# A nanobody on a type III secretion chaperone, mutation by mutation

An exposed phenylalanine on a helix stands out at this site: a flat, greasy surface that invites contact from a binder. It belongs to a type III secretion system chaperone from Verrucomicrobium, possibly a single domain of it. Such chaperones typically hold secreted proteins ready for export. The binder is a nanobody.

Target sequence: MTDSLSETVDAVCEEVGLSRPAPDGAGNFAFEVDGVPLRLSRIQDGKIVFAGIIGLADDLAQIRRQPLGVLLSDCLVLSGARFSKLATAESLCFEPGTRELFLWRRFDGELRSVSDGLAAIESLLNETSFWRQWLGAN

Starting nanobody sequence: QVQLVESGGGLVRTGGSLRLSCAASGSFLSNNPVKWYRQAPGLQREWIATIFIGAPNNYASSVEGRFTGSRENEETVYLYLNNLEPEDTAVYYCEVYVYLKRRSYWGQGTQVTVSS

In silico complex, binder last:
């Protein structure tokens, strides 16, 4: 039984010249590609989740000199306007416990191939980078 | 294996307009921003525009208000050049960065020449 998450992590690290990160205490892999933070994990029901970290919502609101509610509203407006034009399955989310903004997608099981995993990661890097730039997270 | 091809350049008079195209193999344009650069003779390559998917584009101050980018489809991005001036004479390039290759891919360029 092939572990497609581990294979995808290995392939990403080989492509970009990174040492394979050790998983955290929950079994998640966290690393950066060109300054874009990623989290690749397996959730409780065995499904794979890829996430790109945009930033702490409170910090982003401060950078943009606007209330958090306005920032989140602007994010929803832009996300909605882009919905039909994007070829990807990432969702913009706010995590209330950590107060992070992030993009994520879920797979219903193992990836079909390492190639599918790499394509999903490239898409996530582009989209996360777009949101970080648009919100001033750099 | 990404190949980019610019087209649409040519000779035009001051005040004229052109439409440049950037076409890509392998469907990278559907998910990647496209940057436009130009290089005038004897000068360094200059960023002029970033064309996002479904979001407002960014432009260099030297072209803002005159140049407009758009996405036609998953394979083609346009740059509309309006109110052209002789100082806009340059070779125009499109560029796509691929994160998992850690490199930029460039087209061969298309010449724009603006006469008085």
């Amino acid at each position: 039984m092939t572990d497609s998450l581990s294979e995808t992590v290995d392939a990403v690290c080989e492509e970009v010249g990174l040492s394979r990160p050790a998983p955290d205490g929950a079994g998640n892999f966290a690393f950066e590609v060109d300054g874009v933070p990623l989290r690749l994990s397996r959730i409780q029901d065995g499904k794979i989740v890829f996430a790109g970290i945009i930033g702490l919502a409170d910090d982003l609101a401060q950078i943009r000199r606007q209330p958090l509610g306005v920032l989140l509203s602007d994010c929803l407006v832009l996300s909605g306007a882009r919905f039909s034009k994007l070829a990807t399955a990432e969702s913009l989310c706010f995590e209330p416990g950590t107060r992070e903004l992030f993009l994520w997608r879920r797979f219903d099981g193992e990836l079909r191939s390492v190639s599918d995993g790499l394509a999903a990661i490239e898409s996530l890097l582009n989209e996360t980078s777009f949101w970080r730039q648009w919100l001033g997270a750099n | 294996q990404v190949q980019l091809v610019e087209s649409g350049g040519g000779l035009v008079r001051t005040g004229g307009s052109l439409r440049l195209s950037c076409a890509a193999s392998g469907s990278f344009l559907s998910n990647n921003p496209v940057k436009w650069y130009r290089q005038a003779p004897g000068l360094q390559r200059e960023w002029i525009a970033t064309i996002f998917i479904g979001a407002p584009n960014n432009y260099a101050s030297s072209v803002e208000g005159r140049f407009t980018g758009s996405r036609e489809n998953e394979e083609t991005v346009y740059l509309y050049l309006n109110n052209l001036e002789p100082e806009d004479t340059a070779v125009y390039y499109c560029e796509v960065y691929v994160y998992l290759k850690r490199r930029s891919y460039w087209g061969q360029g298309t010449q724009v020449t603006v006469s008085s």

Residues are numbered sequentially along each chain, not by an antibody scheme. A structure prediction model produced both the structures and the outcomes below; none was measured.

The phenylalanine is target F130. In the starting design, binder F52 and A55, both in CDR2, rest against it. Nearby, the backbone of binder I53 hydrogen-bonds to target R82. CDR3 covers the other side. Binder L100 sits among target L118, I121 and E122, Y99 reaches V33, D34, L125, N126 and S129, and K101 and R102 form salt bridges with the acids E15 and D34. Each design below is compared with the parent, the best design so far.

## I53V/Y97K

I53V in CDR2 and Y97K in CDR3 are made together, and the design is predicted to destabilize the complex. V53 keeps the backbone hydrogen bond to target R82 and the contact with L86, but the shorter side chain no longer reaches K85. K97 exchanges the tyrosine's hydrogen bond to D34 for a salt bridge, and binder N32 gains a hydrogen bond to N126. These contacts don't explain the loss, since opposite charges should suit each other at D34. The parent is unchanged.

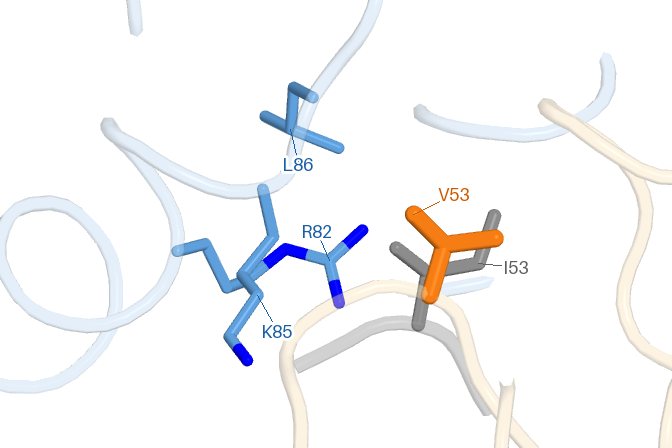
I53V, with the old side chain in gray, the new one in orange, and target R82, K85 and L86 in blue. These views use one predicted model apiece and draw its polar contacts as dashes; the text follows the consensus of the predictions, so the two can differ.

## G54S/L100Q

This design combines G54S in CDR2 with L100Q in CDR3 and is predicted to destabilize the complex strongly. The model no longer settles on a reliable placement, so there are no new contacts to read. In the parent, G54 only grazes target L78, R82 and K85, while L100 packs against L118, I121 and E122. Glutamine probably suits that largely nonpolar spot poorly because its end is polar. G54S may contribute too, and the parent stays.

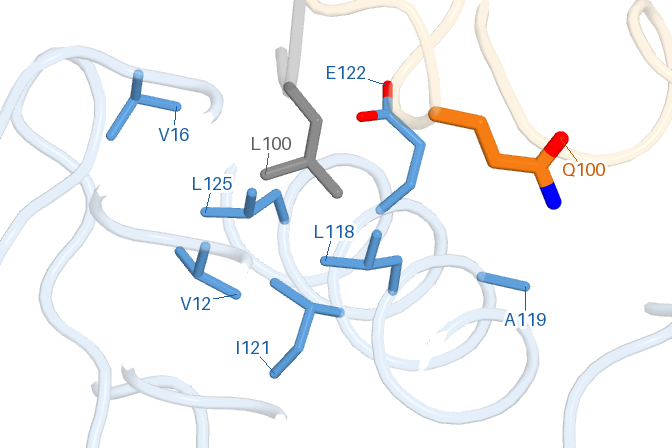
L100Q laid onto the earlier design's pose, with target V12, V16, L118, A119, I121, E122 and L125.

## F52G/I53L

Two neighbors in CDR2 change, F52G and I53L, and the complex is predicted to be destabilized. G52 has no side chain to offer, and the contact with target F130 disappears. L53 loses the backbone hydrogen bond to R82 and the packing on K85, keeping only marginal contact with L86, N126 and E127. New contacts from binder N31 and P33 to N126 don't make up for this. Losing an aromatic ring beside F130 is a likely cost, though I53L is not separated from it. The design is not carried forward.

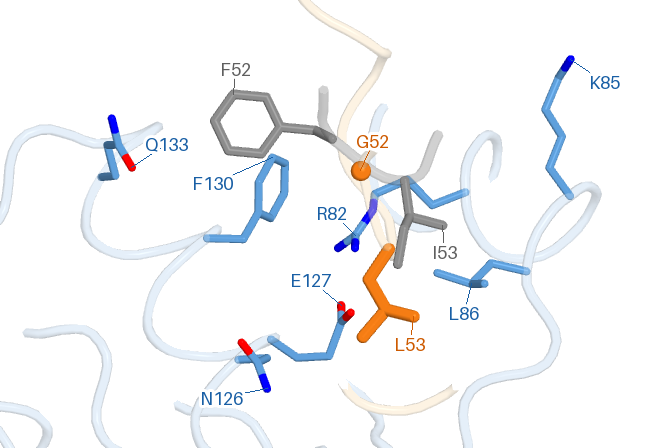
I53L and F52G, with target R82, K85, L86, N126, E127, F130 and Q133.

## N32H/F52Y

With N32H in CDR1 and F52Y in CDR2, the design is predicted to stabilize the complex, and it becomes the parent. Y52 still packs against target F130, while H32 stays as peripheral as N32 was, near E122 and N126. Around them, binder P33 now meets N126 and P56 meets W134, although I53 gives up K85. Tyrosine plausibly works here because it keeps the aromatic ring and adds a polar group. The two mutations are not tested apart.

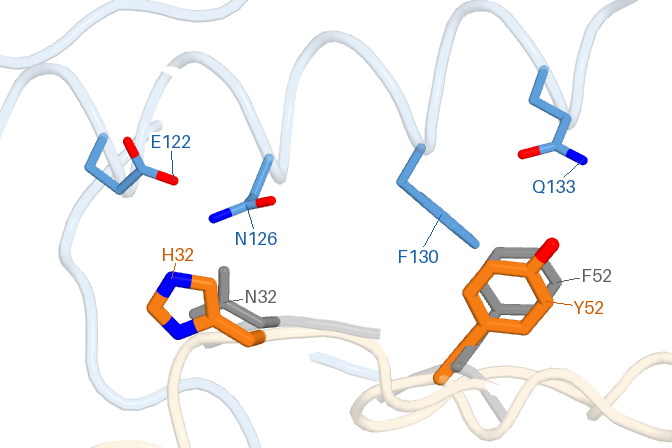
F52Y and N32H, with target E122, N126, F130 and Q133.

## S30L/G54D

S30L in CDR1 and G54D in CDR2 give a design that is predicted to destabilize the complex. D54 does contact target R82 and K85, a sensible match of charge. Yet its neighbors lose ground: I53 drops its backbone hydrogen bond to R82 and its packing on L86, and P56 leaves W134. L30 loses even the slight contact S30 had with A87. A side chain at position 54 may crowd the loop, costing more than the acid earns. The parent stands.

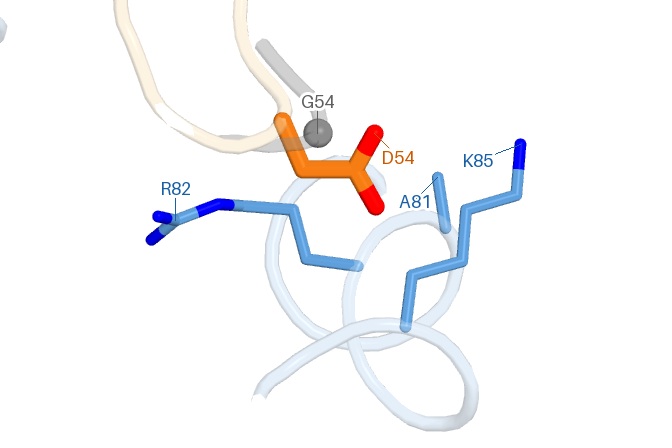
G54D, with target A81, R82 and K85.

## Y99S/L100I

Both mutations, Y99S and L100I, fall in CDR3, and together they are predicted to destabilize the complex strongly. I100 keeps every contact of L100, including the backbone hydrogen bond to target E122. S99 keeps its own backbone hydrogen bond to E122 and touches L125, but loses V33, D34, V36, N126 and S129. Binder H32 and V98 move onto E122, while P56 loses W134. The contacts point to serine being too short for this site, though the pair isn't separated. The design is set aside.

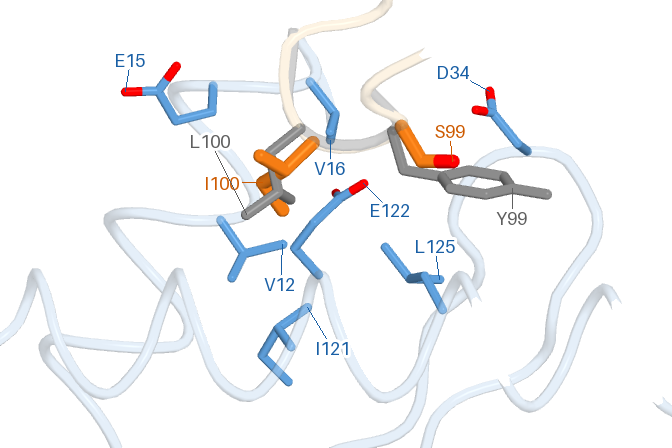
L100I and Y99S, with target V12, E15, V16, D34, I121, E122 and L125.

## P33M/G54T/V98P/R102L

Four mutations spread over all three CDRs, P33M, G54T, V98P and R102L, are predicted to destabilize the complex strongly. No dependable binding arrangement emerges. In the parent, P33 packs against target N126, G54 and V98 make only slight contacts, and R102 reaches the backbone of V16 and forms a salt bridge with D34. Leucine cannot replace that charge, which may be part of the loss, but four simultaneous changes leave the blame open. The parent is kept.

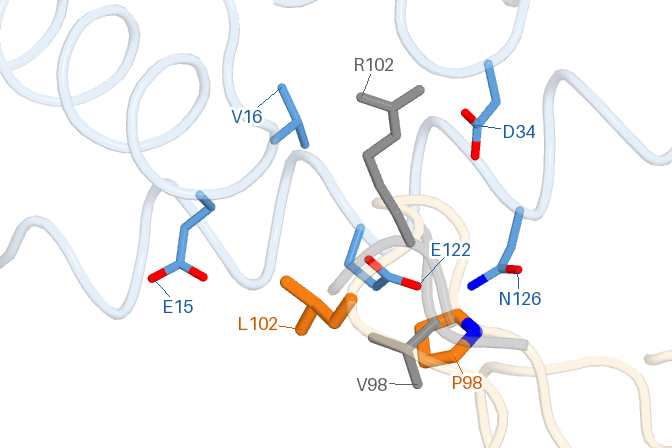
R102L and V98P laid onto the earlier design's pose, with target E15, V16, D34, E122 and N126.

## N31Q/G54W

N31Q in CDR1 and G54W in CDR2 produce a design predicted to destabilize the complex strongly. W54 gains real packing on target R82, K85 and L86. In exchange, I53 loses its backbone hydrogen bond to R82 and P56 loses W134, while Q31 keeps only a light touch on N126. Tryptophan's bulk may push the neighboring loop residues out of place, so the added contact brings no net benefit. The design is dropped.

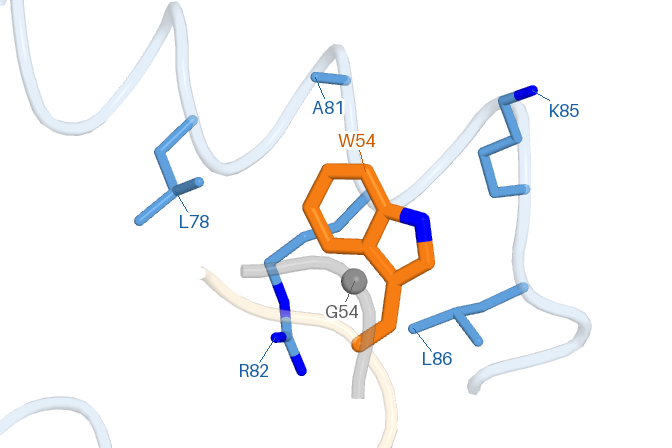
G54W, with target L78, A81, R82, K85 and L86.

## Y99L/R102W

Y99L and R102W replace two long polar side chains in CDR3, and the design is predicted to destabilize the complex strongly. The model finds no trustworthy pose. The parent's Y99 packs across target V33, D34, V36, L125, N126 and S129 and hydrogen-bonds to S129, while R102 pairs with D34. Neither leucine nor tryptophan can form a salt bridge with that aspartate, a plausible cost here. Which mutation does more harm is unknown, and the parent is retained.

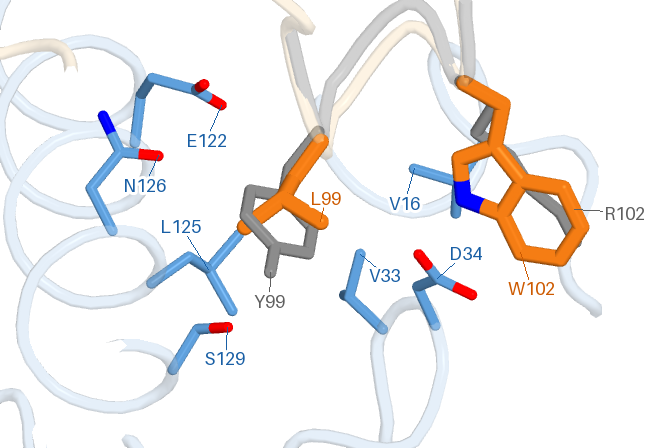
Y99L and R102W, with target V16, V33, D34, E122, L125, N126 and S129.

## A55L/Y99S

This design joins A55L in CDR2 to Y99S in CDR3 and is predicted to destabilize the complex strongly. Again the placement is unreliable. The parent's A55 lies against target F130, and Y99 fills the space between D34 and S129. Serine is much smaller than tyrosine and probably leaves much of that surface uncovered. Whether the larger leucine at 55 also hurts cannot be told from this pair. Nothing is carried forward.

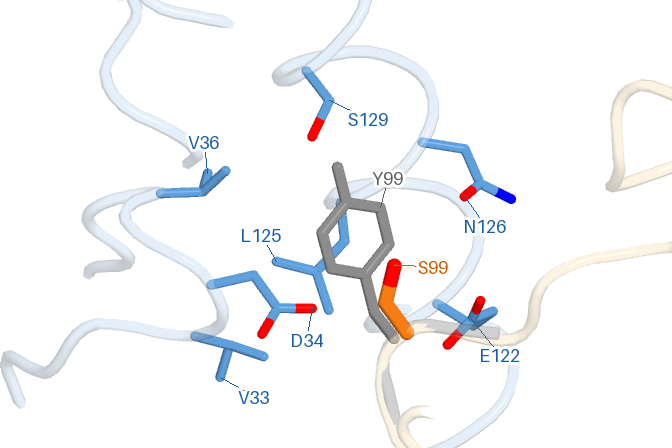
Y99S, with target V33, D34, V36, E122, L125, N126 and S129.

## L100S/R102D

L100S and R102D, both in CDR3, are predicted to destabilize the complex strongly. S100 keeps the backbone hydrogen bond to target E122 and adds one from its side chain, but gives up V12, L118 and I121. D102 still touches V16, yet now sits near D34 with the same negative charge. Lost nonpolar packing and this repulsion are both reasonable suspects, and the design doesn't separate them. The parent remains in place.

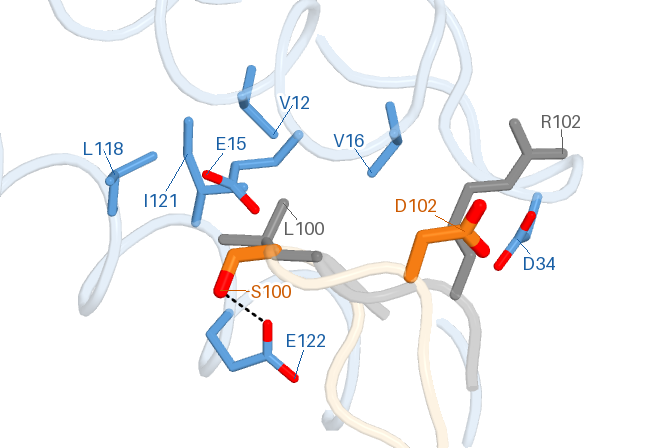
L100S and R102D, with target V12, E15, V16, D34, L118, I121 and E122.

## V98H/L100R

V98H and L100R give CDR3 more polar reach, yet the design is predicted to destabilize the complex strongly. H98 packs against target E122 and hydrogen-bonds to it. R100 forms salt bridges with E15 and E122 and hydrogen-bonds to the backbone of L118, but no longer packs on I121. P56 also loses W134. The contacts look richer and don't explain the result by themselves; placing a charge among V12 and L118 may carry a hidden cost. The design goes no further.

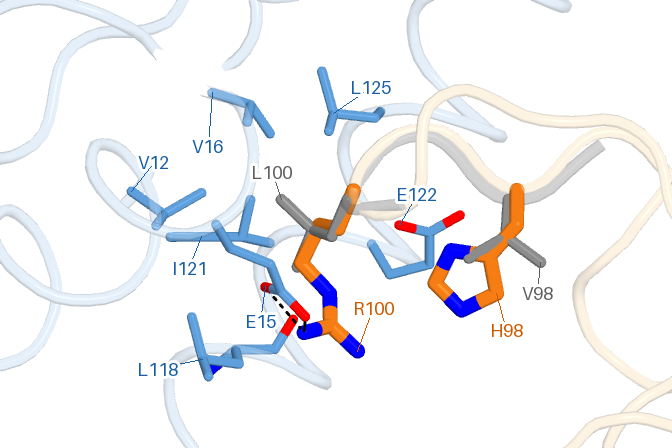
L100R and V98H, with target V12, E15, V16, L118, I121, E122 and L125.

## F28T/I53V/A55G/P56F

F28T in CDR1 joins I53V, A55G and P56F in CDR2, and the design is predicted to stabilize the complex. It becomes the parent. F56 packs against target L78, A81, R82 and F130, where P56 had met only W134. The cost is small by comparison: V53 keeps L86 but loses its backbone hydrogen bond to R82, and G55 only skims F130 and R82. Position 28 has no steady contact before or after. The large aromatic side chain at 56 likely helps by covering more nonpolar surface, but the four mutations arrive together.

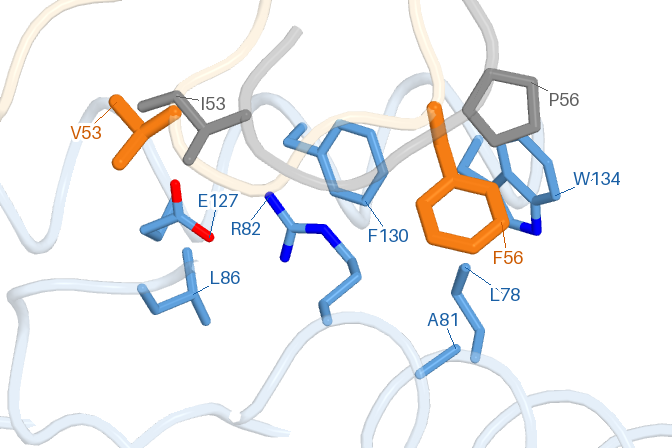
P56F and I53V, with target L78, A81, R82, L86, E127, F130 and W134.

## F56T/Y99I

F56T in CDR2 and Y99I in CDR3 are predicted to destabilize the complex. T56 retains F130 but loses L78, A81 and R82. I99 keeps its backbone hydrogen bond to target E122 and its packing on L125 and N126, but abandons V33, D34 and V36 along with the hydrogen bond to S129. Both replacements are smaller than the aromatics they displace, which probably explains the thinner interface. Their shares can't be divided, and the parent is unchanged.

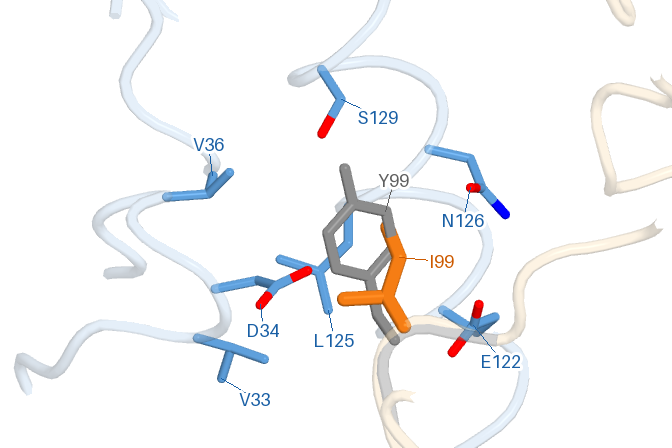
Y99I, with target V33, D34, V36, E122, L125, N126 and S129.

## G55T/F56L

G55T and F56L, side by side in CDR2, are predicted to destabilize the complex strongly. L56 holds on to target L78 but loses A81, R82 and F130, while T55 picks up K85. Leucine is nonpolar like phenylalanine but lacks the ring, and seems unable to cover the same surface. The added side chain at 55 may disturb the loop as well. This design is not adopted.

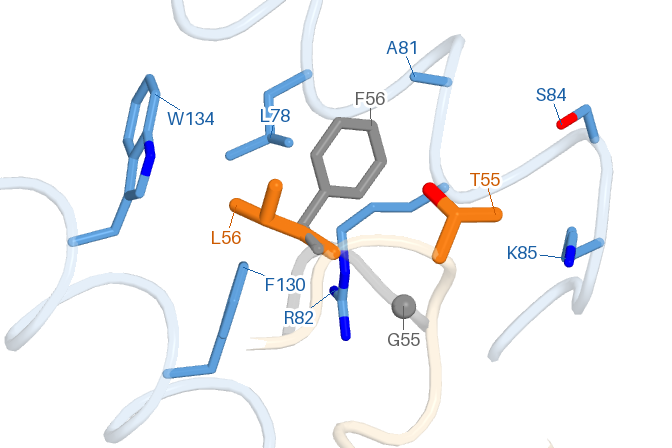
F56L and G55T, with target L78, A81, R82, S84, K85, F130 and W134.

## N31Y/Y99R

N31Y in CDR1 and Y99R in CDR3 are predicted to stabilize the complex, and this design replaces the parent. Y31 packs against target A119, E122 and S123 while keeping its backbone hydrogen bond to N126. R99 forms a salt bridge with D34 and hydrogen-bonds to N126 and S129, giving up V33 and V36. R102 loses its own salt bridge with D34, so that pairing passes from one arginine to the other. Arginine plausibly suits position 99 because it is long and opposite in charge to D34. Y31 may contribute as much.

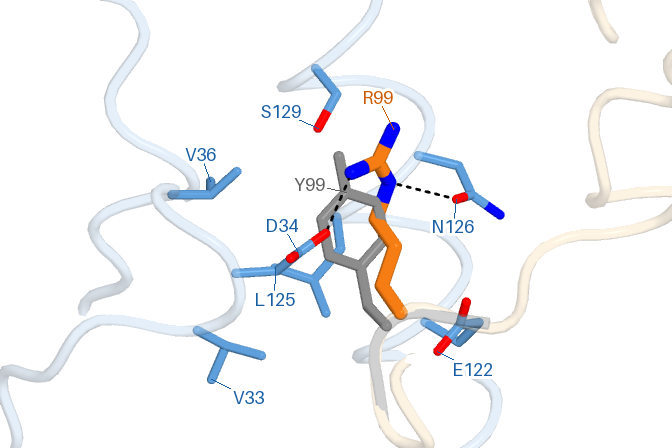
Y99R, with target V33, D34, V36, E122, L125, N126 and S129.

## The best design

The N31Y/Y99R design is the overall best, and is predicted to stabilize the complex strongly relative to the start. It carries F28T, N31Y, N32H, F52Y, I53V, A55G, P56F and Y99R. The model places its interface with confidence, including a hydrogen bond from Y52 to target Q133 and contact between F56 and W134.

Final nanobody sequence: QVQLVESGGGLVRTGGSLRLSCAASGSTLSYHPVKWYRQAPGLQREWIATIYVGGFNNYASSVEGRFTGSRENEETVYLYLNNLEPEDTAVYYCEVYVRLKRRSYWGQGTQVTVSS

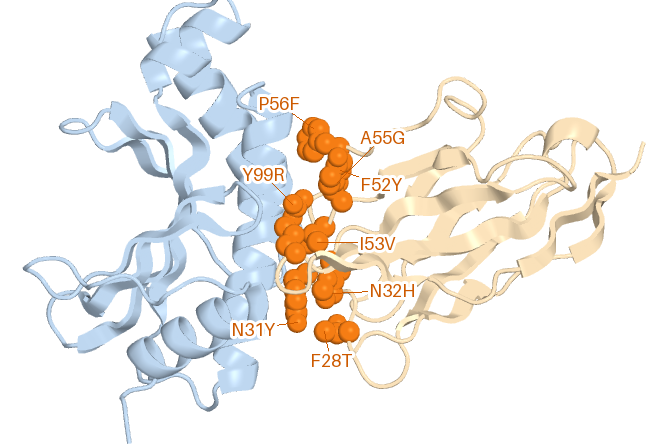
The whole final complex, target in pale blue and binder in pale orange, with the side chains that differ from the start shown as orange spheres.

## What this target wants from a binder

The predictions favor a binder that meets two different surfaces. Around target F130, L78 and A81, CDR2 should present aromatics: tyrosine or phenylalanine at 52 and phenylalanine at 56. Glycine at 52, and threonine or leucine at 56, all appear in destabilizing designs. Between them, position 54 is best left as glycine, since serine, aspartate, threonine and tryptophan all occur in designs that lose. Position 55 also seems to prefer a small residue, though its larger variants always came with another mutation.

At target V12, L118 and I121, binder position 100 favors leucine. Glutamine, serine and arginine there all accompany strong predicted losses, even when they gain polar contacts. Isoleucine keeps the contacts, but its only test is clouded by Y99S.

Near target D34, position 99 needs reach: tyrosine serves, and arginine appears in the best design, while serine, leucine and isoleucine do not hold the site as well. Keeping positive charge near D34 and E15 is sensible, and an acid facing D34 is best avoided. Charge alone is no guarantee, however, as Y97K shows. In CDR1, tyrosine at 31 looks promising beside A119 and S123, but it has not been tested apart from Y99R.

The broader lesson is that a new contact is worth only what it leaves intact around it. G54W and L100R both gain contacts and are still predicted to destabilize the complex.